User: Which surface of this Actinomyces oxidoreductase does the nanobody cover?

Target: MPLVSWEPLRGSADALDPVAEALGGDPSKSLLVQETAELAAVAASLGKPTQLIWQRLRRGIYHEAILSVEGVITLSDGRSFTDPTSAANAAQAVTDADGWRVWRVGVHGAHLGDLRDDLADRSF

Starting nanobody: QVQLVESGGGLVQVGGSLRLSCVVSGSVSSLGNIGWYRQAPGKRREMVADILSSGLTDYAGSVKGRFTISRDNAKKTSYLQMNNVKPEDTGVYYCRLLFYGDYWGQGTQVTVSS

Co-folded model of the target and the binder:
Amino acid sequence: MPLVSWEPLRGSADALDPVAEALGGDPSKSLLVQETAELAAVAASLGKPTQLIWQRLRRGIYHEAILSVEGVITLSDGRSFTDPTSAANAAQAVTDADGWRVWRVGVHGAHLGDLRDDLADRSF
Amino acid sequence: QVQLVESGGGLVQVGGSLRLSCVVSGSVSSLGNIGWYRQAPGKRREMVADILSSGLTDYAGSVKGRFTISRDNAKKTSYLQMNNVKPEDTGVYYCRLLFYGDYWGQGTQVTVSS
């Protein structure tokens, strides 16, 4: 009976709609807001304009960016983003990059995700 | 093939100045991060300064305020201006290009004497 299930009409689907409605109906917007806040916190902890580098020698990948103290990532072509994943996707022209794993703080530094996680741990 | 050639090393008196140059040649259309590193005898190679293609610089704390890195993209050249040099600045200075590859020059000796 693929046509009828009162549970999806009343239970599970309705229970998720209020959360999606409060966040503009798109769960990906909620993730973007969270990533934006996390990036801003990392940027503030660094306290200065900071080099970001994404390099994978075997894959022929190289991208530079600048992370401002305010949490804005600016790519070498001038495009700007407030979350690491959008910046990474734009830089490599893909849709499935993980910006927290690909962007490193300088040539020898930690990945952004490590800094984000370090800040979360210090909240304890 | 990409080659990096450092020049401008030599003997310099304490408190003096010296300018190092790094020329990048070969089959590259543009440059990425260019850095200067140094190695004293018996020590590990350490970062001195680097500069993004956009011009954003970073410096080791031991040289901040005394050394200035710059680049001329048209000439595919980076410069390290070394001012108020100290004996601790003695070592072999290497240029590094980070781009789609990771390239090093052969080094140029800097010796600071009293």

Expert: It covers the strands carrying target Q51, I53, Q55, Y62, E64 and I66, along with target loop residues K48, P49, V107 and H108. The binder's CDR2 lies over target Q51 and E64, CDR1 reaches target Q51 and Y62, and CDR3 sits around target Q55 and Y62. From the framework, binder Y37 meets target H108 and binder D58 forms a salt bridge with target K48.

Numbering is sequential along each chain and follows no antibody scheme. All structures and binding outcomes here are computed, and none has been measured.

User: Taking the starting nanobody as the incumbent, the design to beat, what does N33Y/D50T/S53G/D102S do to binding?

Expert: It greatly weakens predicted binding. In the incumbent, binder N33 and D50 both hydrogen-bond to target Q51, binder S53 bonds to target E64, and binder D102 just grazes target L57. The variant has no reliable pose, so its contacts are unknown. Disturbing several polar contacts at once is a plausible cause, but no single mutation can be blamed.

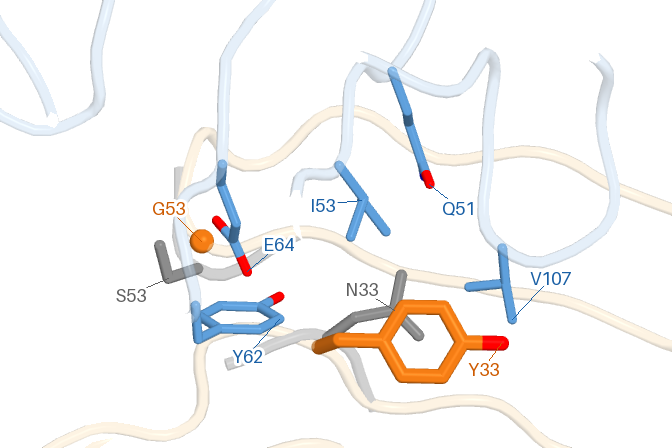
N33Y and S53G overlaid on the earlier pose near target Q51, Y62 and E64, with old side chains gray, new ones orange and target residues blue. In every panel, a dashed line is a polar contact in that particular model; only those that persist from model to model count as bonds in the text.

User: Is binding to the target enhanced by the R96K variant?

Expert: No, it is predicted to be sharply diminished. Binder R96, in CDR3, only brushes target V107 and H108, and lysine keeps its positive charge, yet the variant cannot be placed with confidence. The contacts do not explain this loss.

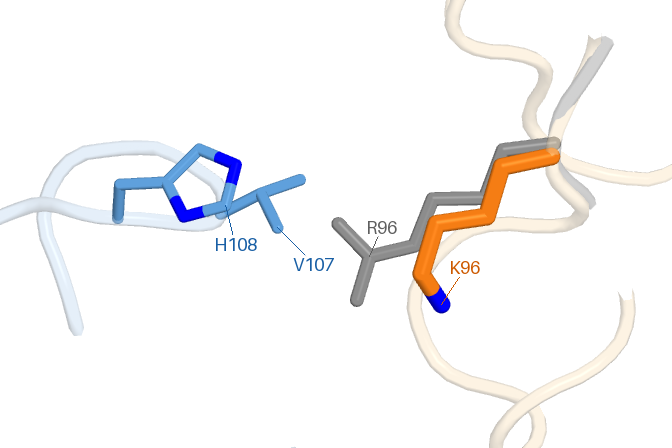
R96K overlaid on the earlier pose, beside target V107 and H108.

User: If S53T is introduced, what happens to binding?

Expert: Predicted binding decreases steeply. Binder S53, in CDR2, holds target E64 through both backbone and side-chain hydrogen bonds. Threonine keeps the hydroxyl but adds a methyl group close to the backbone, and no convincing complex emerges. The site may depend on both serine's hydroxyl and its small size.

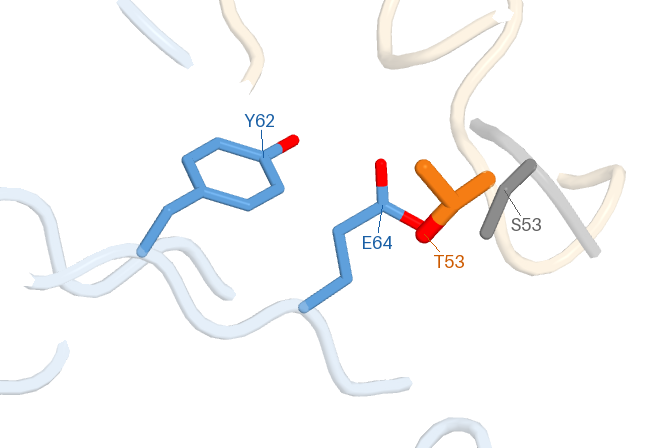
S53T on the earlier pose, with target Y62 and E64.

User: Does G32A/F99L compromise recognition of the target?

Expert: Yes, modelled recognition is severely compromised. Binder G32, in CDR1, lightly touches target Y62 and E64, while binder F99, in CDR3, rests on target Y62 and makes a backbone hydrogen bond to target Q55. The variant's placement is uncertain. Alanine might restrict the loop, or leucine might fit less well than the ring, and the two effects cannot be separated.

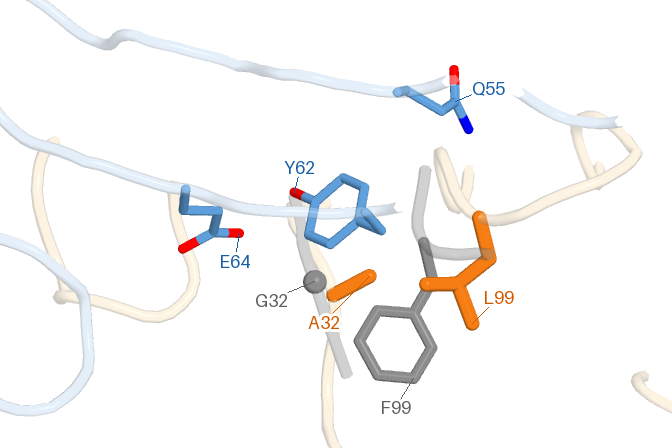
G32A and F99L on the earlier pose, near target Q55, Y62 and E64.

User: What is the net effect on binding when the incumbent acquires S54N?

Expert: A large net loss is predicted. Binder S54, in CDR2, makes only glancing contact with target E64 and I66, and the asparagine variant has no dependable pose. Such slight contacts offer no clear reason for the result.

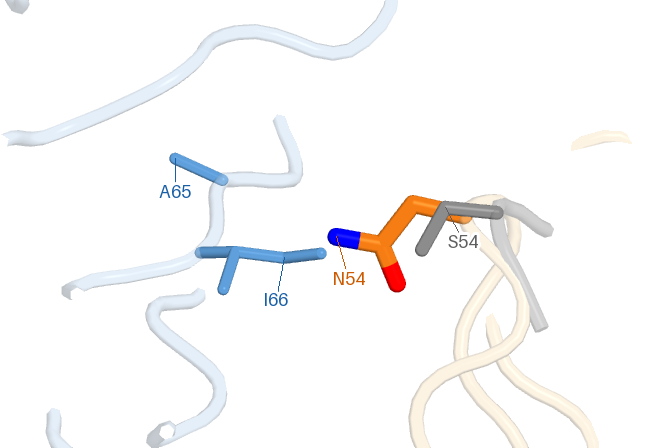
S54N on the earlier pose, next to target A65 and I66.

User: What does G32R/N33Q/L52V/G101D do to binding?

Expert: It weakens computed binding drastically. The mutations alter binder G32 beside target Y62, binder N33 bonded to target Q51, binder L52 lying against target Q51 and E64, and binder G101 with its backbone bond to target Q55. No trustworthy pose remains. Replacing two flexible glycines with charged residues could strain the loops, though any of the four mutations may contribute.

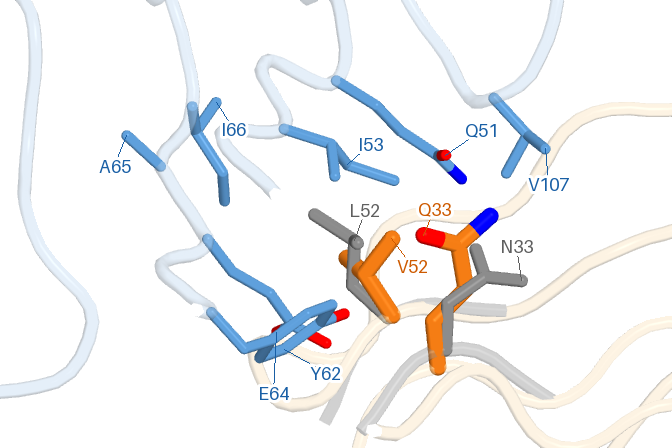
N33Q and L52V on the earlier pose, among target Q51, I53, Y62 and E64.

User: Is binding enhanced by the N33L/S54H variant?

Expert: Yes, predicted binding is enhanced, and this becomes the incumbent. Binder L33 gives up asparagine's hydrogen bond to target Q51, keeps the backbone bond to target Y62, and settles against target I53 and V107. Those nonpolar side chains are natural partners for leucine. Binder H54 reaches target S76, touching it and bonding to its backbone. Either mutation, or both, could supply the gain.

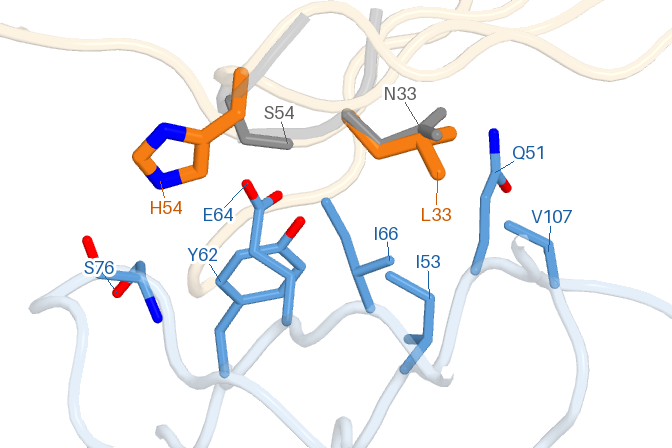
N33L and S54H with target I53, Y62, S76 and V107.

User: Suppose L52I/L98F/F99Q/Y100R is added. What happens to binding?

Expert: Modelled binding increases, and all four mutations carry forward. Binder I52 keeps leucine's contacts with target Q51 and E64 and adds target I66. In CDR3, binder F98 rests on target V107, where leucine also reaches target Q55 and Y62. Binder Q99 retains the backbone bond to target Q55 but loses the ring's packing against target Y62. Binder R100 trades contact with target I61 and Y62 for contact with target G60 and a hydrogen bond to its backbone. The new contacts may outweigh the lost ones, but the credit belongs to the group.

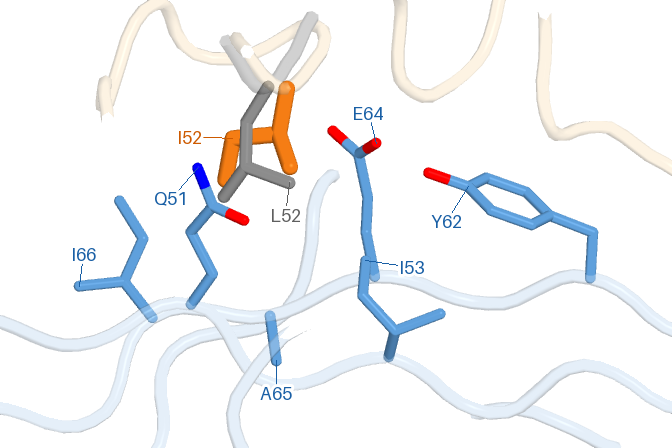
L52I among target Q51, E64 and I66.

User: Does D50G compromise recognition of the target?

Expert: Yes, predicted recognition is badly compromised. Binder D50, in CDR2, hydrogen-bonds to target Q51. Glycine has no side chain to do so, and the variant finds no well-defined pose. Since this mutation comes alone, it suggests that the bond matters, although added backbone flexibility could also hurt.

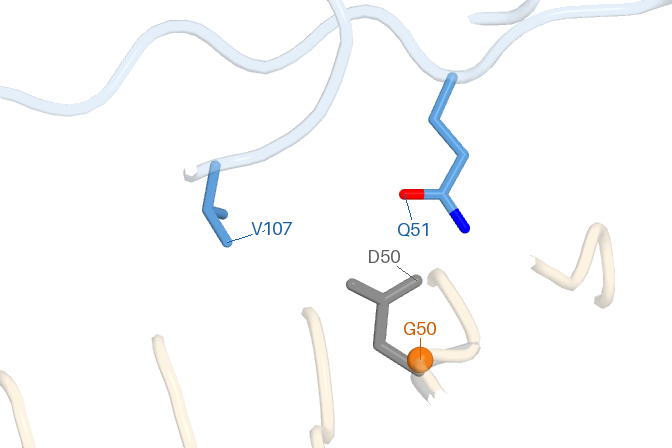
D50G on the earlier pose, near target Q51 and V107.

User: What is the net effect of altering the incumbent with L56I?

Expert: A net loss in computed binding. Binder L56, in CDR2, nestles against target P49, T50, Q51 and I66. Isoleucine preserves most of this, including the backbone bond to target Q51, but loses target T50. The two side chains are equal in size, so the position of the branch probably accounts for the difference.

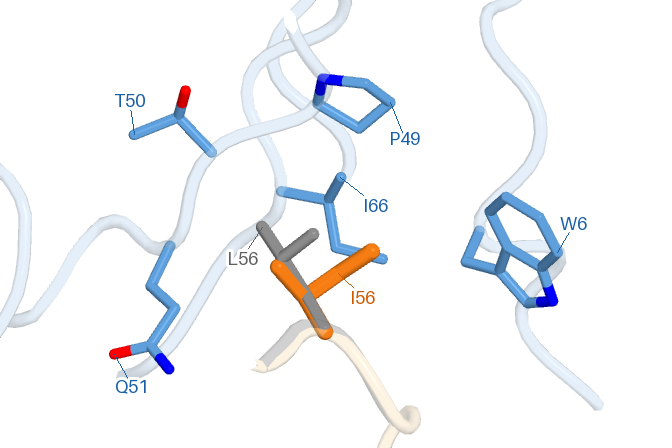
L56I with target P49, T50, Q51 and I66, the old binder overlaid on the new pose.

User: What does D50M do to binding?

Expert: It weakens predicted binding greatly, leaving no reliable pose. Methionine offers bulk at binder position 50 but is a poor hydrogen-bond partner for target Q51. Together with the glycine result, this points toward a need for a short polar side chain.

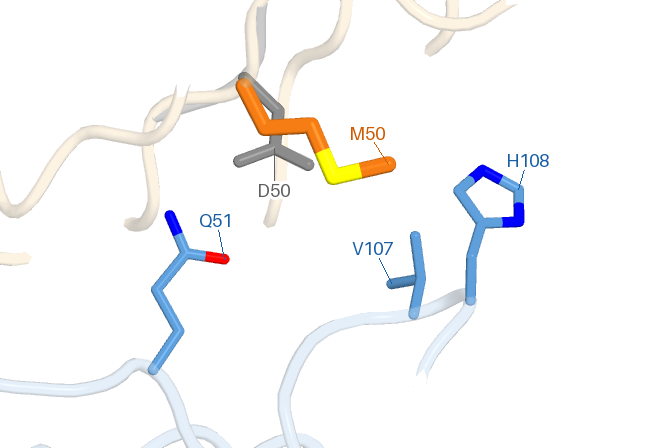
D50M on the earlier pose, with target Q51, V107 and H108.

User: Is binding enhanced by the G32K/D50L variant?

Expert: No, it is strongly diminished in the prediction, and the placement is unclear. Leucine cannot reproduce the hydrogen bond from binder D50 to target Q51, which fits the other losses at that position. A long, charged lysine replacing binder G32, near target Y62 and E64, may add its own cost.

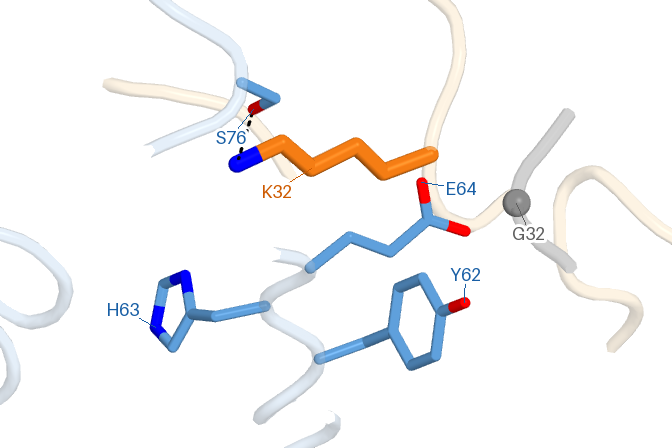
G32K near target Y62, H63 and E64.

User: With L33I/S53M/F98Y introduced, what happens to binding?

Expert: Expected binding falls sharply, with no credible pose. Methionine removes the hydroxyl that binder S53 offers target E64. The other mutations reshape binder L33 and add a hydroxyl to binder F98, both of which lie against nonpolar target V107. Position 53 is a reasonable suspect given S53T, but this variant does not isolate it.

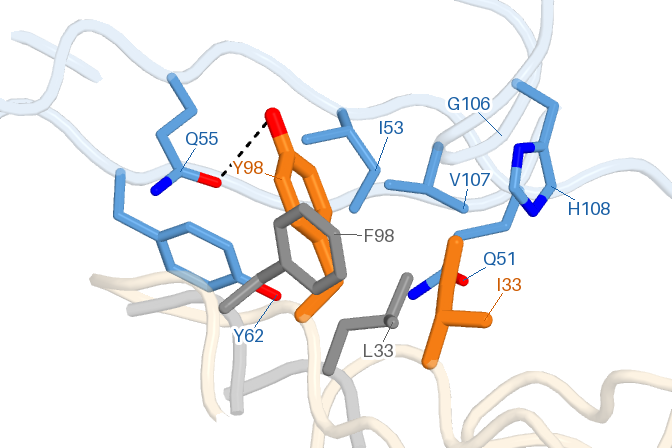
L33I and F98Y among target I53, Y62 and V107.

User: Does I52R/L56Y/F98L/D102E compromise recognition?

Expert: Yes, predicted recognition is compromised, and the nanobody sits differently. Binder R52 leaves target Q51, E64 and I66 to bond with target Q55 and lie against target Y62 and V107. Binder Y56 moves from the patch around target P49 to target V107 and H108. Binder L98 shifts from target V107 to target G60 and Y62, while binder E102 loses target L57 and only skims target G60. Larger CDR2 side chains may not fit the original arrangement, and the new contacts apparently do not compensate.

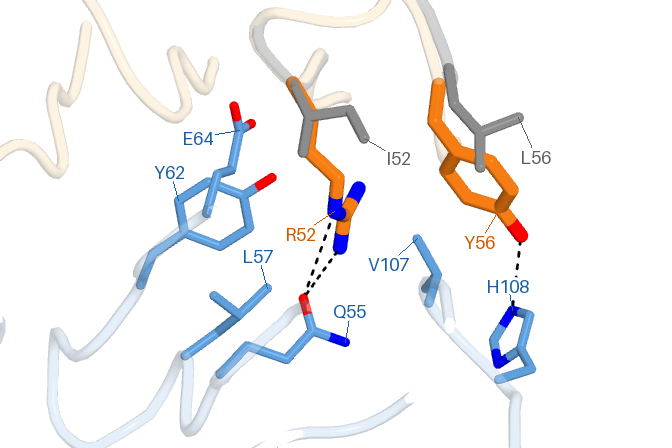
I52R and L56Y with target Q55, Y62, V107 and H108, the old binder overlaid on the new pose.

User: What is the net effect when the incumbent takes on G101S?

Expert: A net gain in predicted binding, making this the incumbent. Binder S101, in CDR3, only grazes target Q55 and L57, just as glycine does. Its neighbour, binder D102, however, gains a hydrogen bond to target Q55. Serine may act indirectly, limiting the loop's flexibility so that the neighbour is better placed.

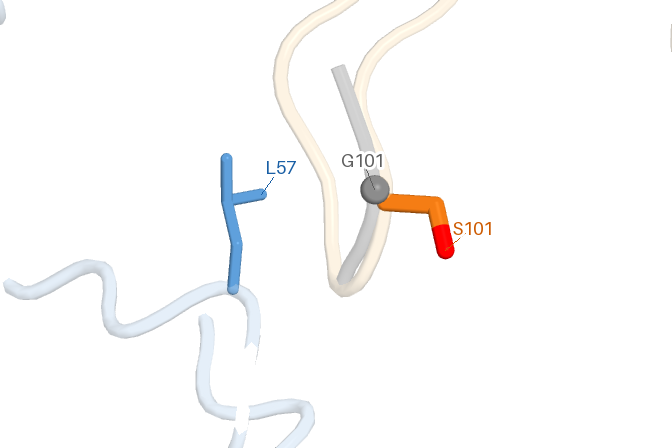
G101S beside target L57.

User: What does D50S/H54S/R96K do to binding?

Expert: It strengthens modelled binding, and all three mutations are kept. Binder S50 preserves the hydrogen bond to target Q51, so that contact needs no negative charge. Binder position 54 returns to serine and gives up target S76, while binder K96 has no consistent target contact, where arginine brushes target H108. These contacts do not reveal the source of the gain. R96K alone is heavily penalized in the starting design, so its effect seems to depend on the surrounding sequence.

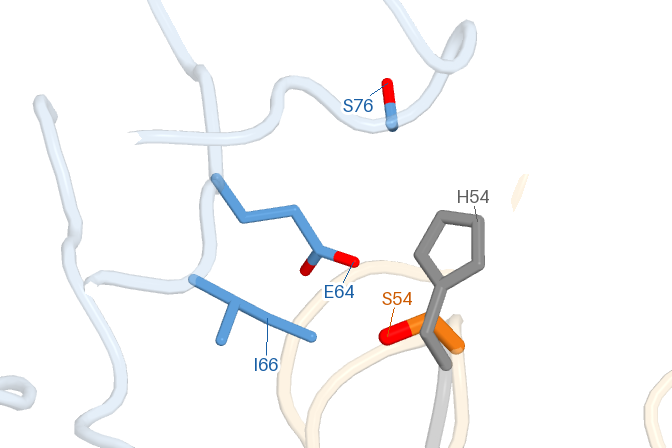
H54S with target E64, I66 and S76.

User: Is binding enhanced by the I52L/D102S variant?

Expert: No, predicted binding is essentially unaltered, and the incumbent stays. Binder L52 touches target Q51, E64 and I66 as isoleucine does. Binder S102 keeps the hydrogen bond to target Q55 while losing contact with target L57. Both replacements appear to preserve the chemistry that counts, though opposing effects could also cancel.

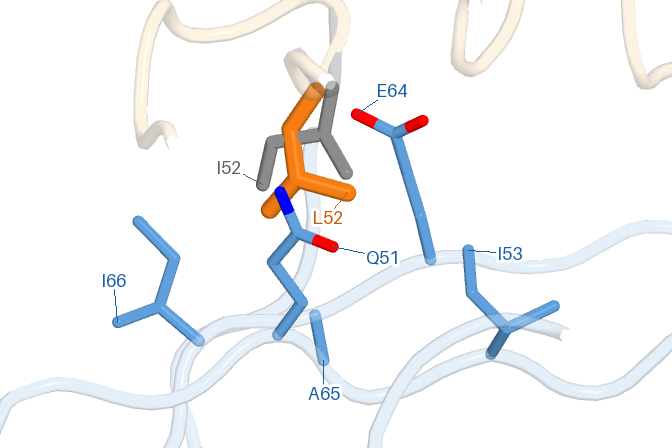
I52L among target Q51, E64 and I66.

User: If S53A/L56F goes in, what happens to binding?

Expert: Computed binding decreases dramatically, and the pose becomes uncertain. Alanine at binder position 53 lacks the hydroxyl that bonds to target E64. Phenylalanine puts a rigid ring where binder L56 fits against target P49, T50, Q51 and I66. Either could be responsible.

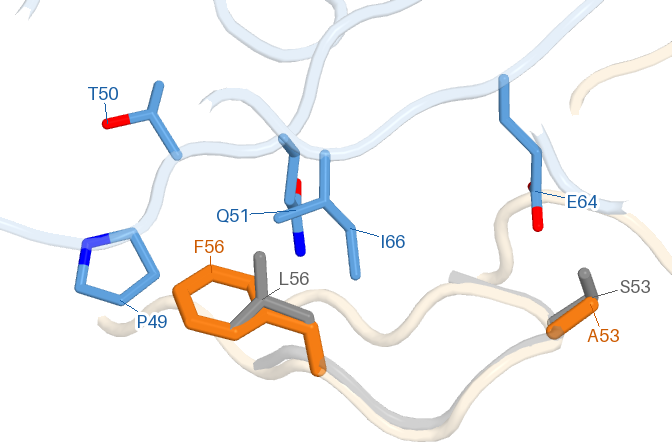
S53A and L56F on the earlier pose, near target P49, Q51, E64 and I66.

User: Does I51V/S53F/L56I/R100K compromise recognition of the target?

Expert: Yes, severely in the prediction, with no dependable pose. Binder I51 hardly contacts target Q51, whereas binder R100 bonds to the backbone of target G60. L56I is already unfavorable alone, and S53F replaces the small polar partner of target E64 with a bulky ring. Those two are the likeliest causes, though their shares are unknown.

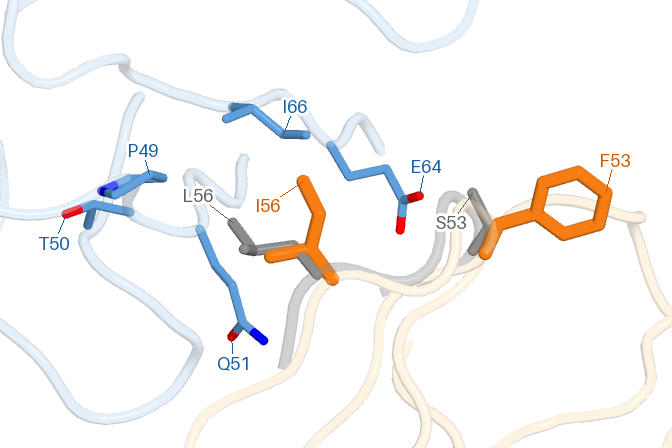
S53F and L56I on the earlier pose, near target P49, T50, E64 and I66.

User: Which design comes out best overall?

Expert: The incumbent carrying N33L/D50S/L52I/R96K/L98F/F99Q/Y100R/G101S relative to the start. It is predicted to bind far better than the starting nanobody, and its interface is modelled with confidence.

Its sequence: QVQLVESGGGLVQVGGSLRLSCVVSGSVSSLGLIGWYRQAPGKRREMVASIISSGLTDYAGSVKGRFTISRDNAKKTSYLQMNNVKPEDTGVYYCKLFQRSDYWGQGTQVTVSS

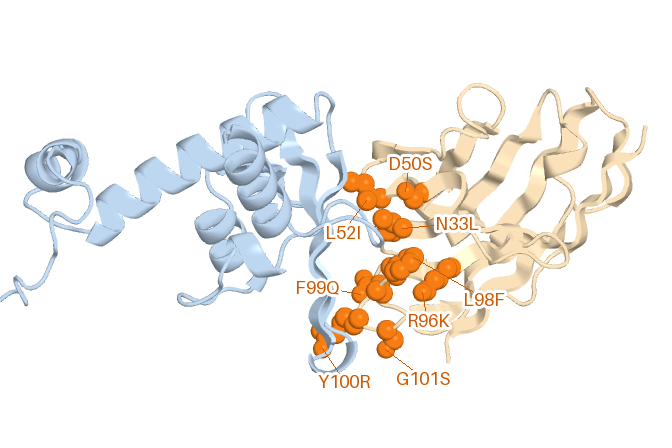
The whole final complex, with the target pale blue, the binder pale orange and side chains that differ from the start as orange spheres.

User: What does this target want from a binder?

Expert: The predictions favor a closely fitted CDR2. That means serine at binder 53 for target E64, serine or aspartate at binder 50 for target Q51, isoleucine or leucine at binder 52, and leucine at binder 56 against target P49, T50 and I66.

They also favor nonpolar cover for target I53 and V107, supplied by binder L33, with binder F98 and framework M47 joining it on the latter. In CDR3, binder Q99 and D102 hydrogen-bond to target Q55, perhaps helped by binder S101, and binder R100 bonds to target G60. Binder Y37 and D58 keep their framework contacts with target H108 and K48, though no variant tests them. Most retained mutations arrive in groups, and only G101S shows a gain by itself.

The predictions argue against replacing binder S53 or L56, even conservatively, against glycine or nonpolar residues at binder 50, and against asparagine at binder 54. Every variant that replaces binder G32 also fares poorly, although always alongside other mutations, so glycine is the safer choice there.